Q: The site on this Pseudomonas DUF3077 domain-containing protein is mostly helical and rich in leucine, isoleucine, valine and alanine, with a polar loop at one edge. How does a minibinder cover so much nonpolar surface and still suit the polar rim?

A: That takes side chains matched to it in both shape and polarity. All structures and outcomes here come from computation, not measurement.

Q: The target sequence is: MKNSTADFTEGHARKLFCVADDVGTEEALTNATEILSSALQTAYQCAEDPVSTQSPVIMALAQLIENAQALVDAVLERDFPTAK

The 94-residue starting binder is: SLLAKLKKELEESKDPAKKIAIMALITLAALVANGIPKKDIESFLNQFEEKVYKLSDDEELKEHAEFMVEAFEEHEDDEEAIEDIIEYLGIDLN

A model of the two together, with the target as the first chain:
């Protein structure tokens, strides 16, 4: 139930993540999805960095980011169900 | 926006430990912004810390992962935990 969460986020939970204090909740959540995608792409690029020996931990993090994307997508579908 | 500034910091950082920590931080911030229960956020963090210890020999990265876990344990308010991590990593949000 999306509205109960929004009702209790009187700017507290969204204030830290509010883009310029003038965007709606749906827009902020959509931006989060885009930025998560960017983080995932960066993880893949870092895993290819020849200077880094961190490829195994970066690939593990990428899997965790994918799991996080699934959680975010589920919240968006729950709170903003749209026609397919 | 916070996430956009973190993405910029991620792109500009050349320190491998810091870059990895920022990728995790971006994910934490996105989870908090979406109202994900703290229990699930801590699950992500504990798994991240576990992987760091198992798969990396970078002591700086291990310290970063430990700090991030502790920040969420010490703060009831997830946004305060995010703020502490940002400050710990030296990220300037201007």
């Amino acid at each position: 139930m999306k509205n109960s969460t929004a009702d209790f986020t009187e700017g507290h939970a969204r204030k830290l993540f509010c883009v310029a204090d003038d965007v709606g909740t749906e827009e902020a959540l959509t931006n989060a999805t885009e930025i998560l995608s960017s983080a995932l792409q960066t993880a893949y690029q870092c895993a290819e960095d020849p200077v880094s020996t961190q490829s195994p931990v970066i690939m593990a993090l990428a899997q965790l980011i994918e799991n996080a994307q699934a959680l975010v997508d589920a919240v968006l579908e729950r709170d903003f169900p749209t026609a397919k | 926006s916070l996430l956009a500034k973190l993405k910029k910091e991620l792109e500009e950082s050349k320190d491998p430990a810091k870059k990895i920590a920022i990728m995790a931080l971006i994910t934490l911030a996105a989870l908090v912004a979406n109202g994900i229960p703290k229990k699930d956020i801590e699950s992500f963090l504990n798994q991240f810390e576990e992987k760091v210890y198992k798969l990396s020999d970078d002591e700086e990265l291990k310290e970063h992962a430990e700090f991030m876990v502790e920040a969420f344990e010490e703060h009831e308010d997830d946004e305060e935990a995010i703020e502490d991590i940002i400050e710990y990593l030296g990220i300037d949000l201007n």

Where do they meet?

A: The binder's helix 1 lies along target A32 to T42. Helix 2 runs from target Q54 past L36 to V72, and helix 3 covers target P56 to L64.

Q: The first candidate changes the binder with I20→T, A30→E and E79→Q. How does it fare?

A: Predicted affinity is far lower, and no reliable pose emerges. In helix 2, I20 rests against target Q54 and I58, and A30 against target L36, while E79 in helix 5 has no steady partner. Polar groups at those packed positions are plausible culprits, though the changes aren't separated.

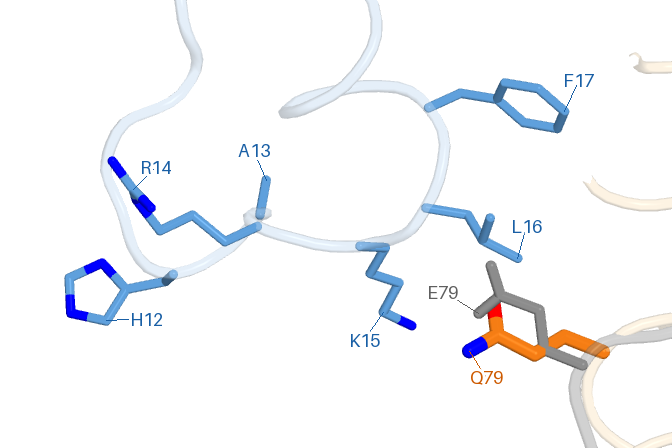
E79→Q is shown near target H12 to F17, with the old side chain gray, the new one orange and target residues blue. Throughout, dashed lines are the polar contacts of just the one model drawn; only those that persist from model to model count as bonds in the text.

Q: What about A4→R in helix 1 with P16→E in helix 2?

A: The pair is computed to be favorable and becomes the current lead. A4 only grazes target I35, whereas R4 hydrogen-bonds to target N31. P16 has no steady contact, but E16 hydrogen-bonds to target S52 and lies against Q54. Longer polar side chains seem to suit the rim, even though binder K19 and D58 loosen their contacts.

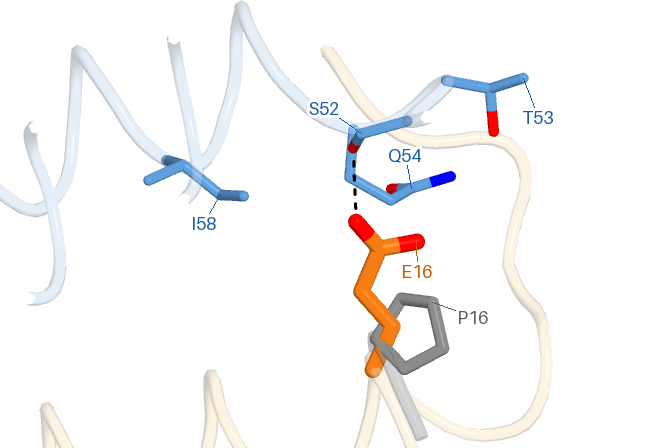
P16→E is shown with target S52, T53, Q54 and I58.

Q: And L2→I with V32→F?

A: These are predicted to be harmless but no help, so the lead stays. Position 2 in helix 1 shifts from target L16 to F17, and position 32 in helix 2 meets target F17 with either side chain.

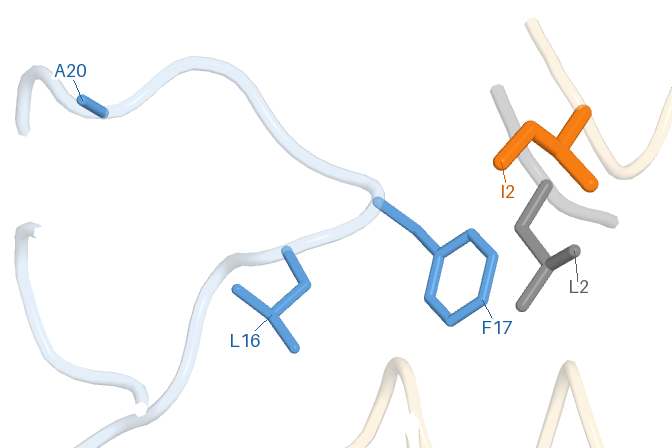
L2→I is shown with target L16, F17 and A20.

Q: Suppose the changes are I20→Y, I36→F and E79→F.

A: They are computed to be strongly unfavorable, leaving no dependable pose. In the lead, I20 meets target Q54 and I58, loop residue I36 meets target L71, and E79 touches target L16. Aromatic rings may be too bulky at one or more of these spots.

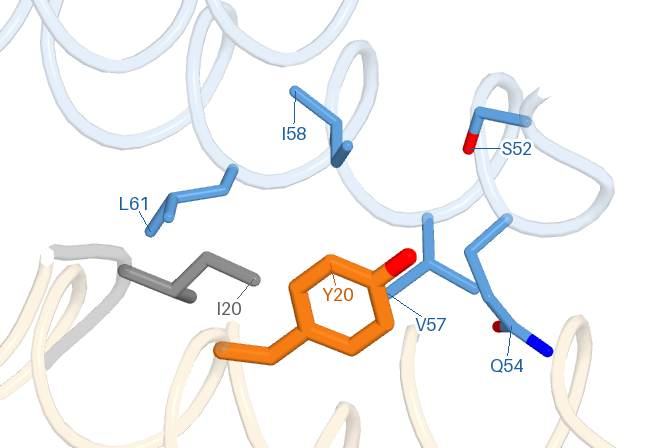
I20→Y is shown with target S52, Q54, V57, I58 and L61.

Q: What does A30→G do alone?

A: It lowers predicted affinity. The alanine methyl sits against target L36, and glycine loses that contact. Glycine also tends to destabilize helices, so both packing and helix 2 itself may suffer.

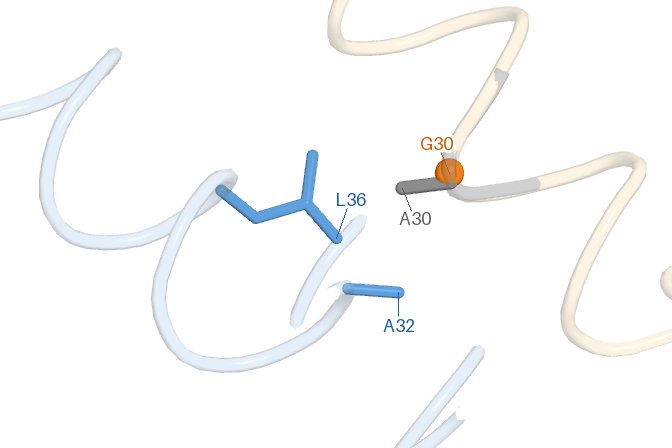
A30→G is shown with target A32 and L36.

Q: How about L3→I with E83→N?

A: That combination is predicted to be harmful. L3 in helix 1 reaches target A32 and I35, but isoleucine keeps only I35. In helix 5, N83 gives up the contact E83 makes with target L16. New hydrogen bonds from binder K7 and N34 apparently don't make up for the lost packing.

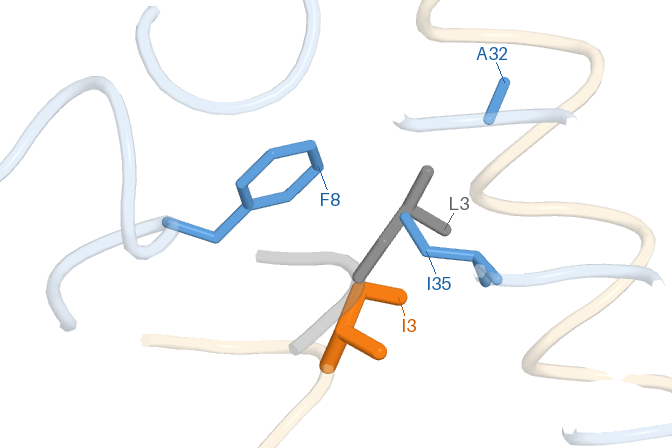
L3→I is shown with target F8, A32 and I35.

Q: What happens with E16→L, I20→M and S56→N?

A: Predicted affinity falls. L16 on the binder gains target C46 and I58 but cannot hydrogen-bond to S52. M20 trades target Q54 for V57 and L61, and loop position 56 keeps its bond to target Q54. The missing S52 bond may matter, as may packing lost by binder F44 and V52.

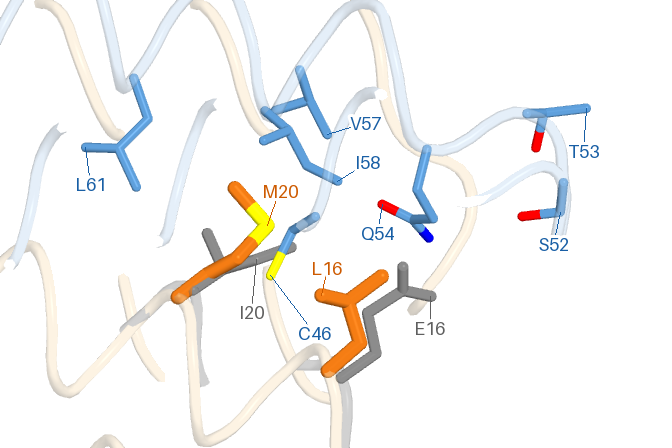
I20→M and E16→L are shown with target C46, S52, Q54, V57, I58 and L61.

Q: Consider K7→F, T27→Y and Q47→V.

A: Together they are predicted to be very harmful, and the binder finds no convincing placement. In the lead, K7 in helix 1 lies on target I35 and S38, T27 in helix 2 on target L36, and Q47 in helix 3 on target L64. Tyrosine could crowd the middle of the interface, but any of these changes may contribute.

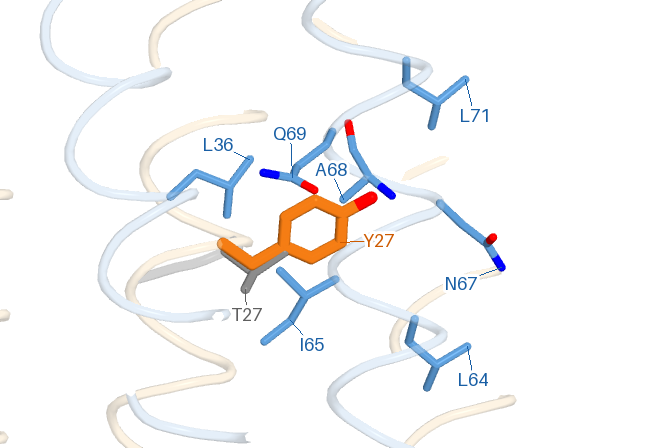
T27→Y, laid onto the earlier design's pose, is shown with target L36, L64, I65, A68 and L71.

Q: And K19→H with Q47→W?

A: Predicted affinity drops sharply, with no trustworthy pose. K19 in helix 2 only brushes target C46, while Q47 lies against target L64. Both candidates that replace Q47 fare badly, hinting that its slim, flexible shape matters, though neither isolates it.

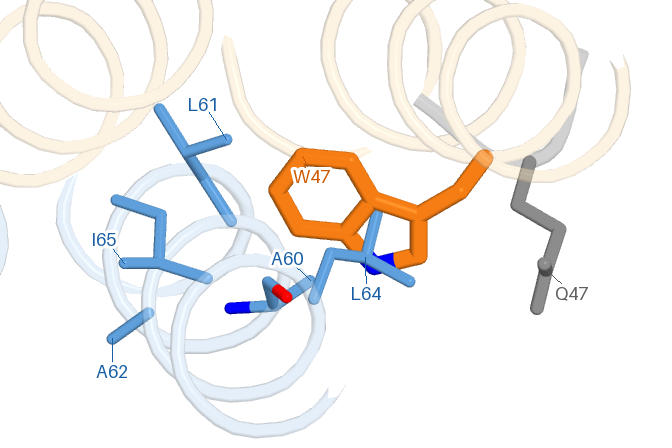
Q47→W, laid onto the earlier design's pose, is shown with target A60, L61, L64 and I65.

Q: What about K7→L by itself?

A: It is computed to be neutral and isn't kept. Leucine covers target I35 and S38 just as lysine does, suggesting that lysine's hydrocarbon stem matters here more than its charge.

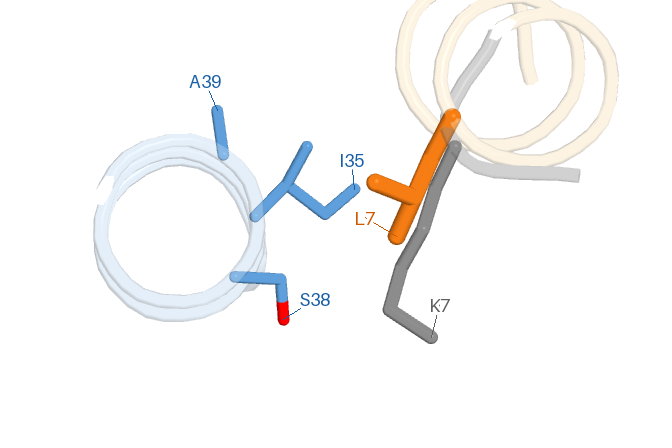
K7→L is shown with target I35, S38 and A39.

Q: How do S1→V and L2→I fare?

A: The pair is computed to be highly unfavorable. At the binder's N-terminus, neither S1 nor V1 has a steady partner, and position 2 still touches target L16, so the contacts don't explain it. The earlier tolerance of L2→I alongside V32→F casts some suspicion on the valine.

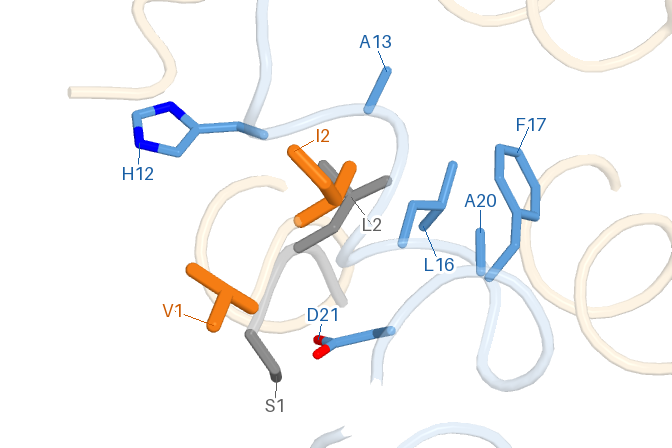
L2→I and S1→V are shown with target H12, A13, L16, F17, A20 and D21.

Q: What does N34→A do in helix 2?

A: This change is predicted to be helpful and joins the current lead. Both residues touch target V72, but alanine does so without bringing an amide against a nonpolar surface. The binder also seems to resettle: A30 gains target A32, and A33 forms a backbone hydrogen bond with target G24, while L3, K7 and I26 lose some packing.

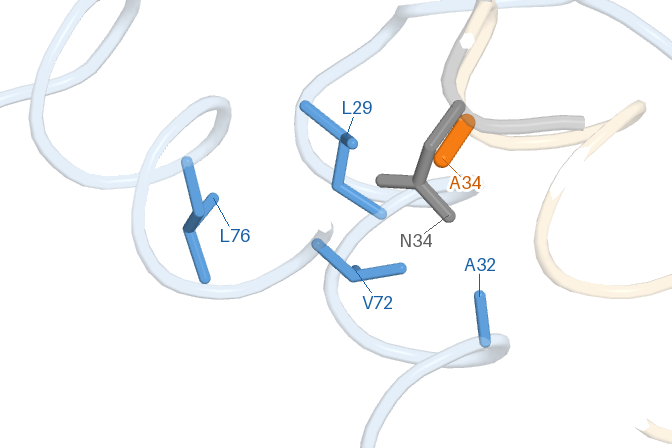
N34→A is shown with target L29, A32, V72 and L76.

Q: Take M23→K, A33→Q and S56→Q.

A: Predicted affinity is much lower, and the pose becomes uncertain. In the lead, M23 in helix 2 nestles among target T42, A43 and L61, A33 bonds to the target backbone, and S56 bonds to target Q54. Burying a lysine charge at position 23 is a likely, though unisolated, cause.

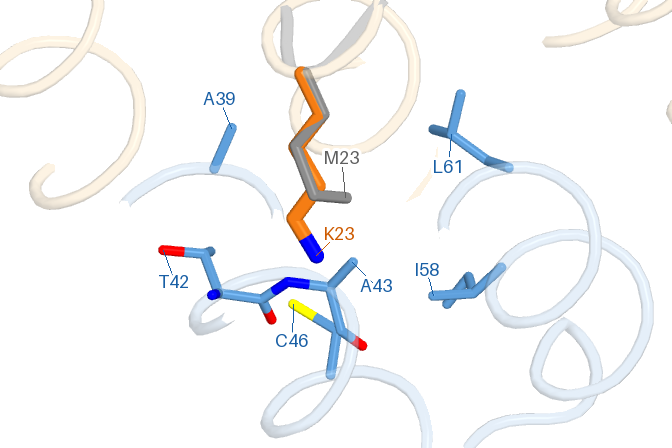
M23→K, laid onto the earlier design's pose, is shown with target A39, T42, A43, C46, I58 and L61.

Q: What of L31→I, F44→L and D58→N?

A: The set is computed to be unfavorable. Position 31 in helix 2 keeps target A68, and loop position 58 still just skims target Q54. In helix 3, F44 covers target L61 and L64, whereas leucine leaves L61 for N67, A68 and L71. Binder A34 and Q47 lose contacts too, so the rearranged packing may fit less well.

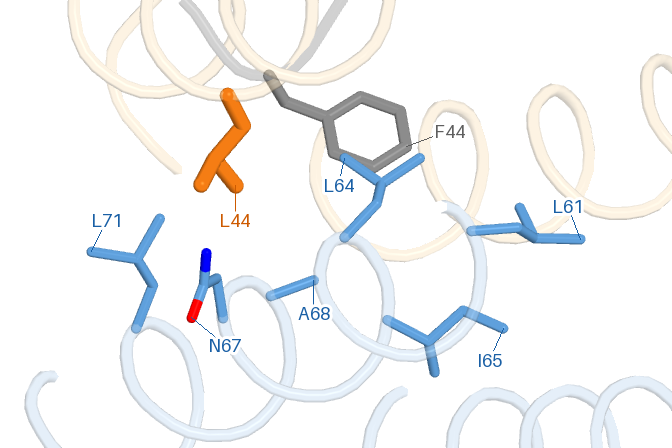
F44→L is shown with target L61, L64, N67, A68 and L71.

Q: And E42→K with L55→K, both in helix 3?

A: Predicted affinity is about the same, so the lead stands. Position 42 stays clear of the target. K55 keeps leucine's contacts with target P56 and V57 and adds A60, probably using its stem while the charge stays in water.

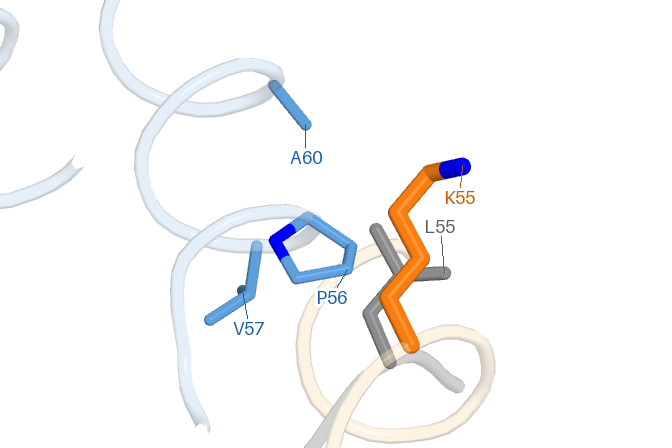
L55→K is shown with target P56, V57 and A60.

Q: How about D40→A, D57→E and K62→R?

A: They are predicted to be harmless, with no gain, and aren't carried forward. D40 in helix 3 and loop residue D57 lose only glancing contacts with target L71 and Q54, respectively. Position 62 in helix 4 has no steady partner either way.

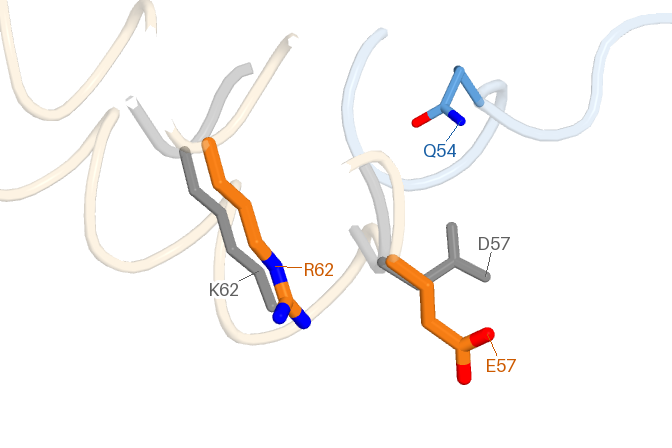
D57→E and K62→R are shown with target Q54.

Q: What happens with K7→L, K8→S and A33→I?

A: Predicted affinity is higher, making this the current lead. In helix 1, L7 adds target I35 to lysine's contact with S38, and position 8 stays off the interface. I33 exchanges alanine's backbone bond for packing on target F17. Since K7→L alone is neutral in an earlier lead, covering that ring is an attractive explanation, but it isn't isolated.

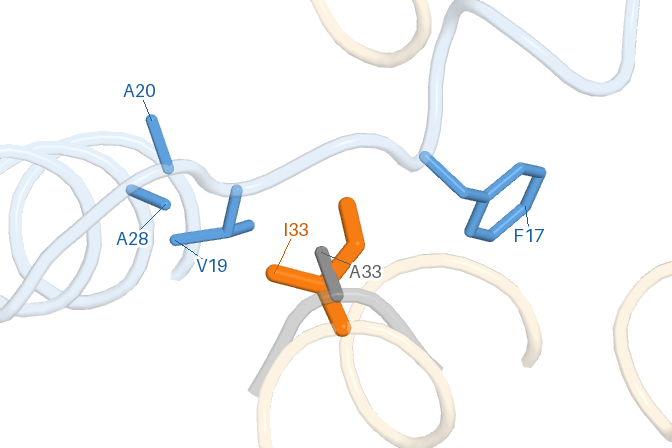
A33→I is shown with target F17, V19, A20 and A28.

Q: Which design is best overall?

A: That last candidate, which carries A4→R, K7→L, K8→S, P16→E, A33→I and N34→A. Its modelled interface is confident, and its predicted affinity is far above the start's.

Its sequence is: SLLRKLLSELEESKDEAKKIAIMALITLAALVIAGIPKKDIESFLNQFEEKVYKLSDDEELKEHAEFMVEAFEEHEDDEEAIEDIIEYLGIDLN

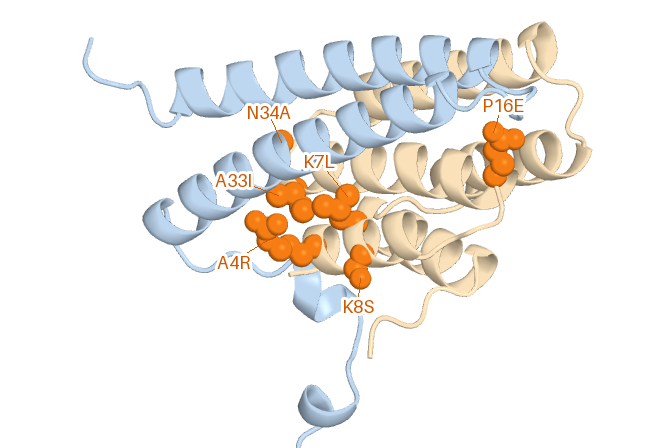
The whole final complex is shown with the target pale blue, the binder pale orange and side chains that differ from the start as orange spheres.

Q: So what does this target want from a binder?

A: The predictions favor a nonpolar center, with binder L3 and L7 on target I35, I20 on I58, and M23, F44 and F48 around L61. Small side chains suit binder positions 30 and 34, where alanine beats glycine against target L36 and asparagine against target V72. Target F17 is covered by a cluster including binder L2, V32 and I33.

At the rim, they favor hydrogen-bonding side chains, such as binder E16 and S56 at target S52 and Q54, while binder position 55 accepts leucine or lysine. Mostly on the evidence of combined changes, they discourage charges at binder positions 23 and 30, aromatic bulk at 20 and 27, and replacing Q47 or F44.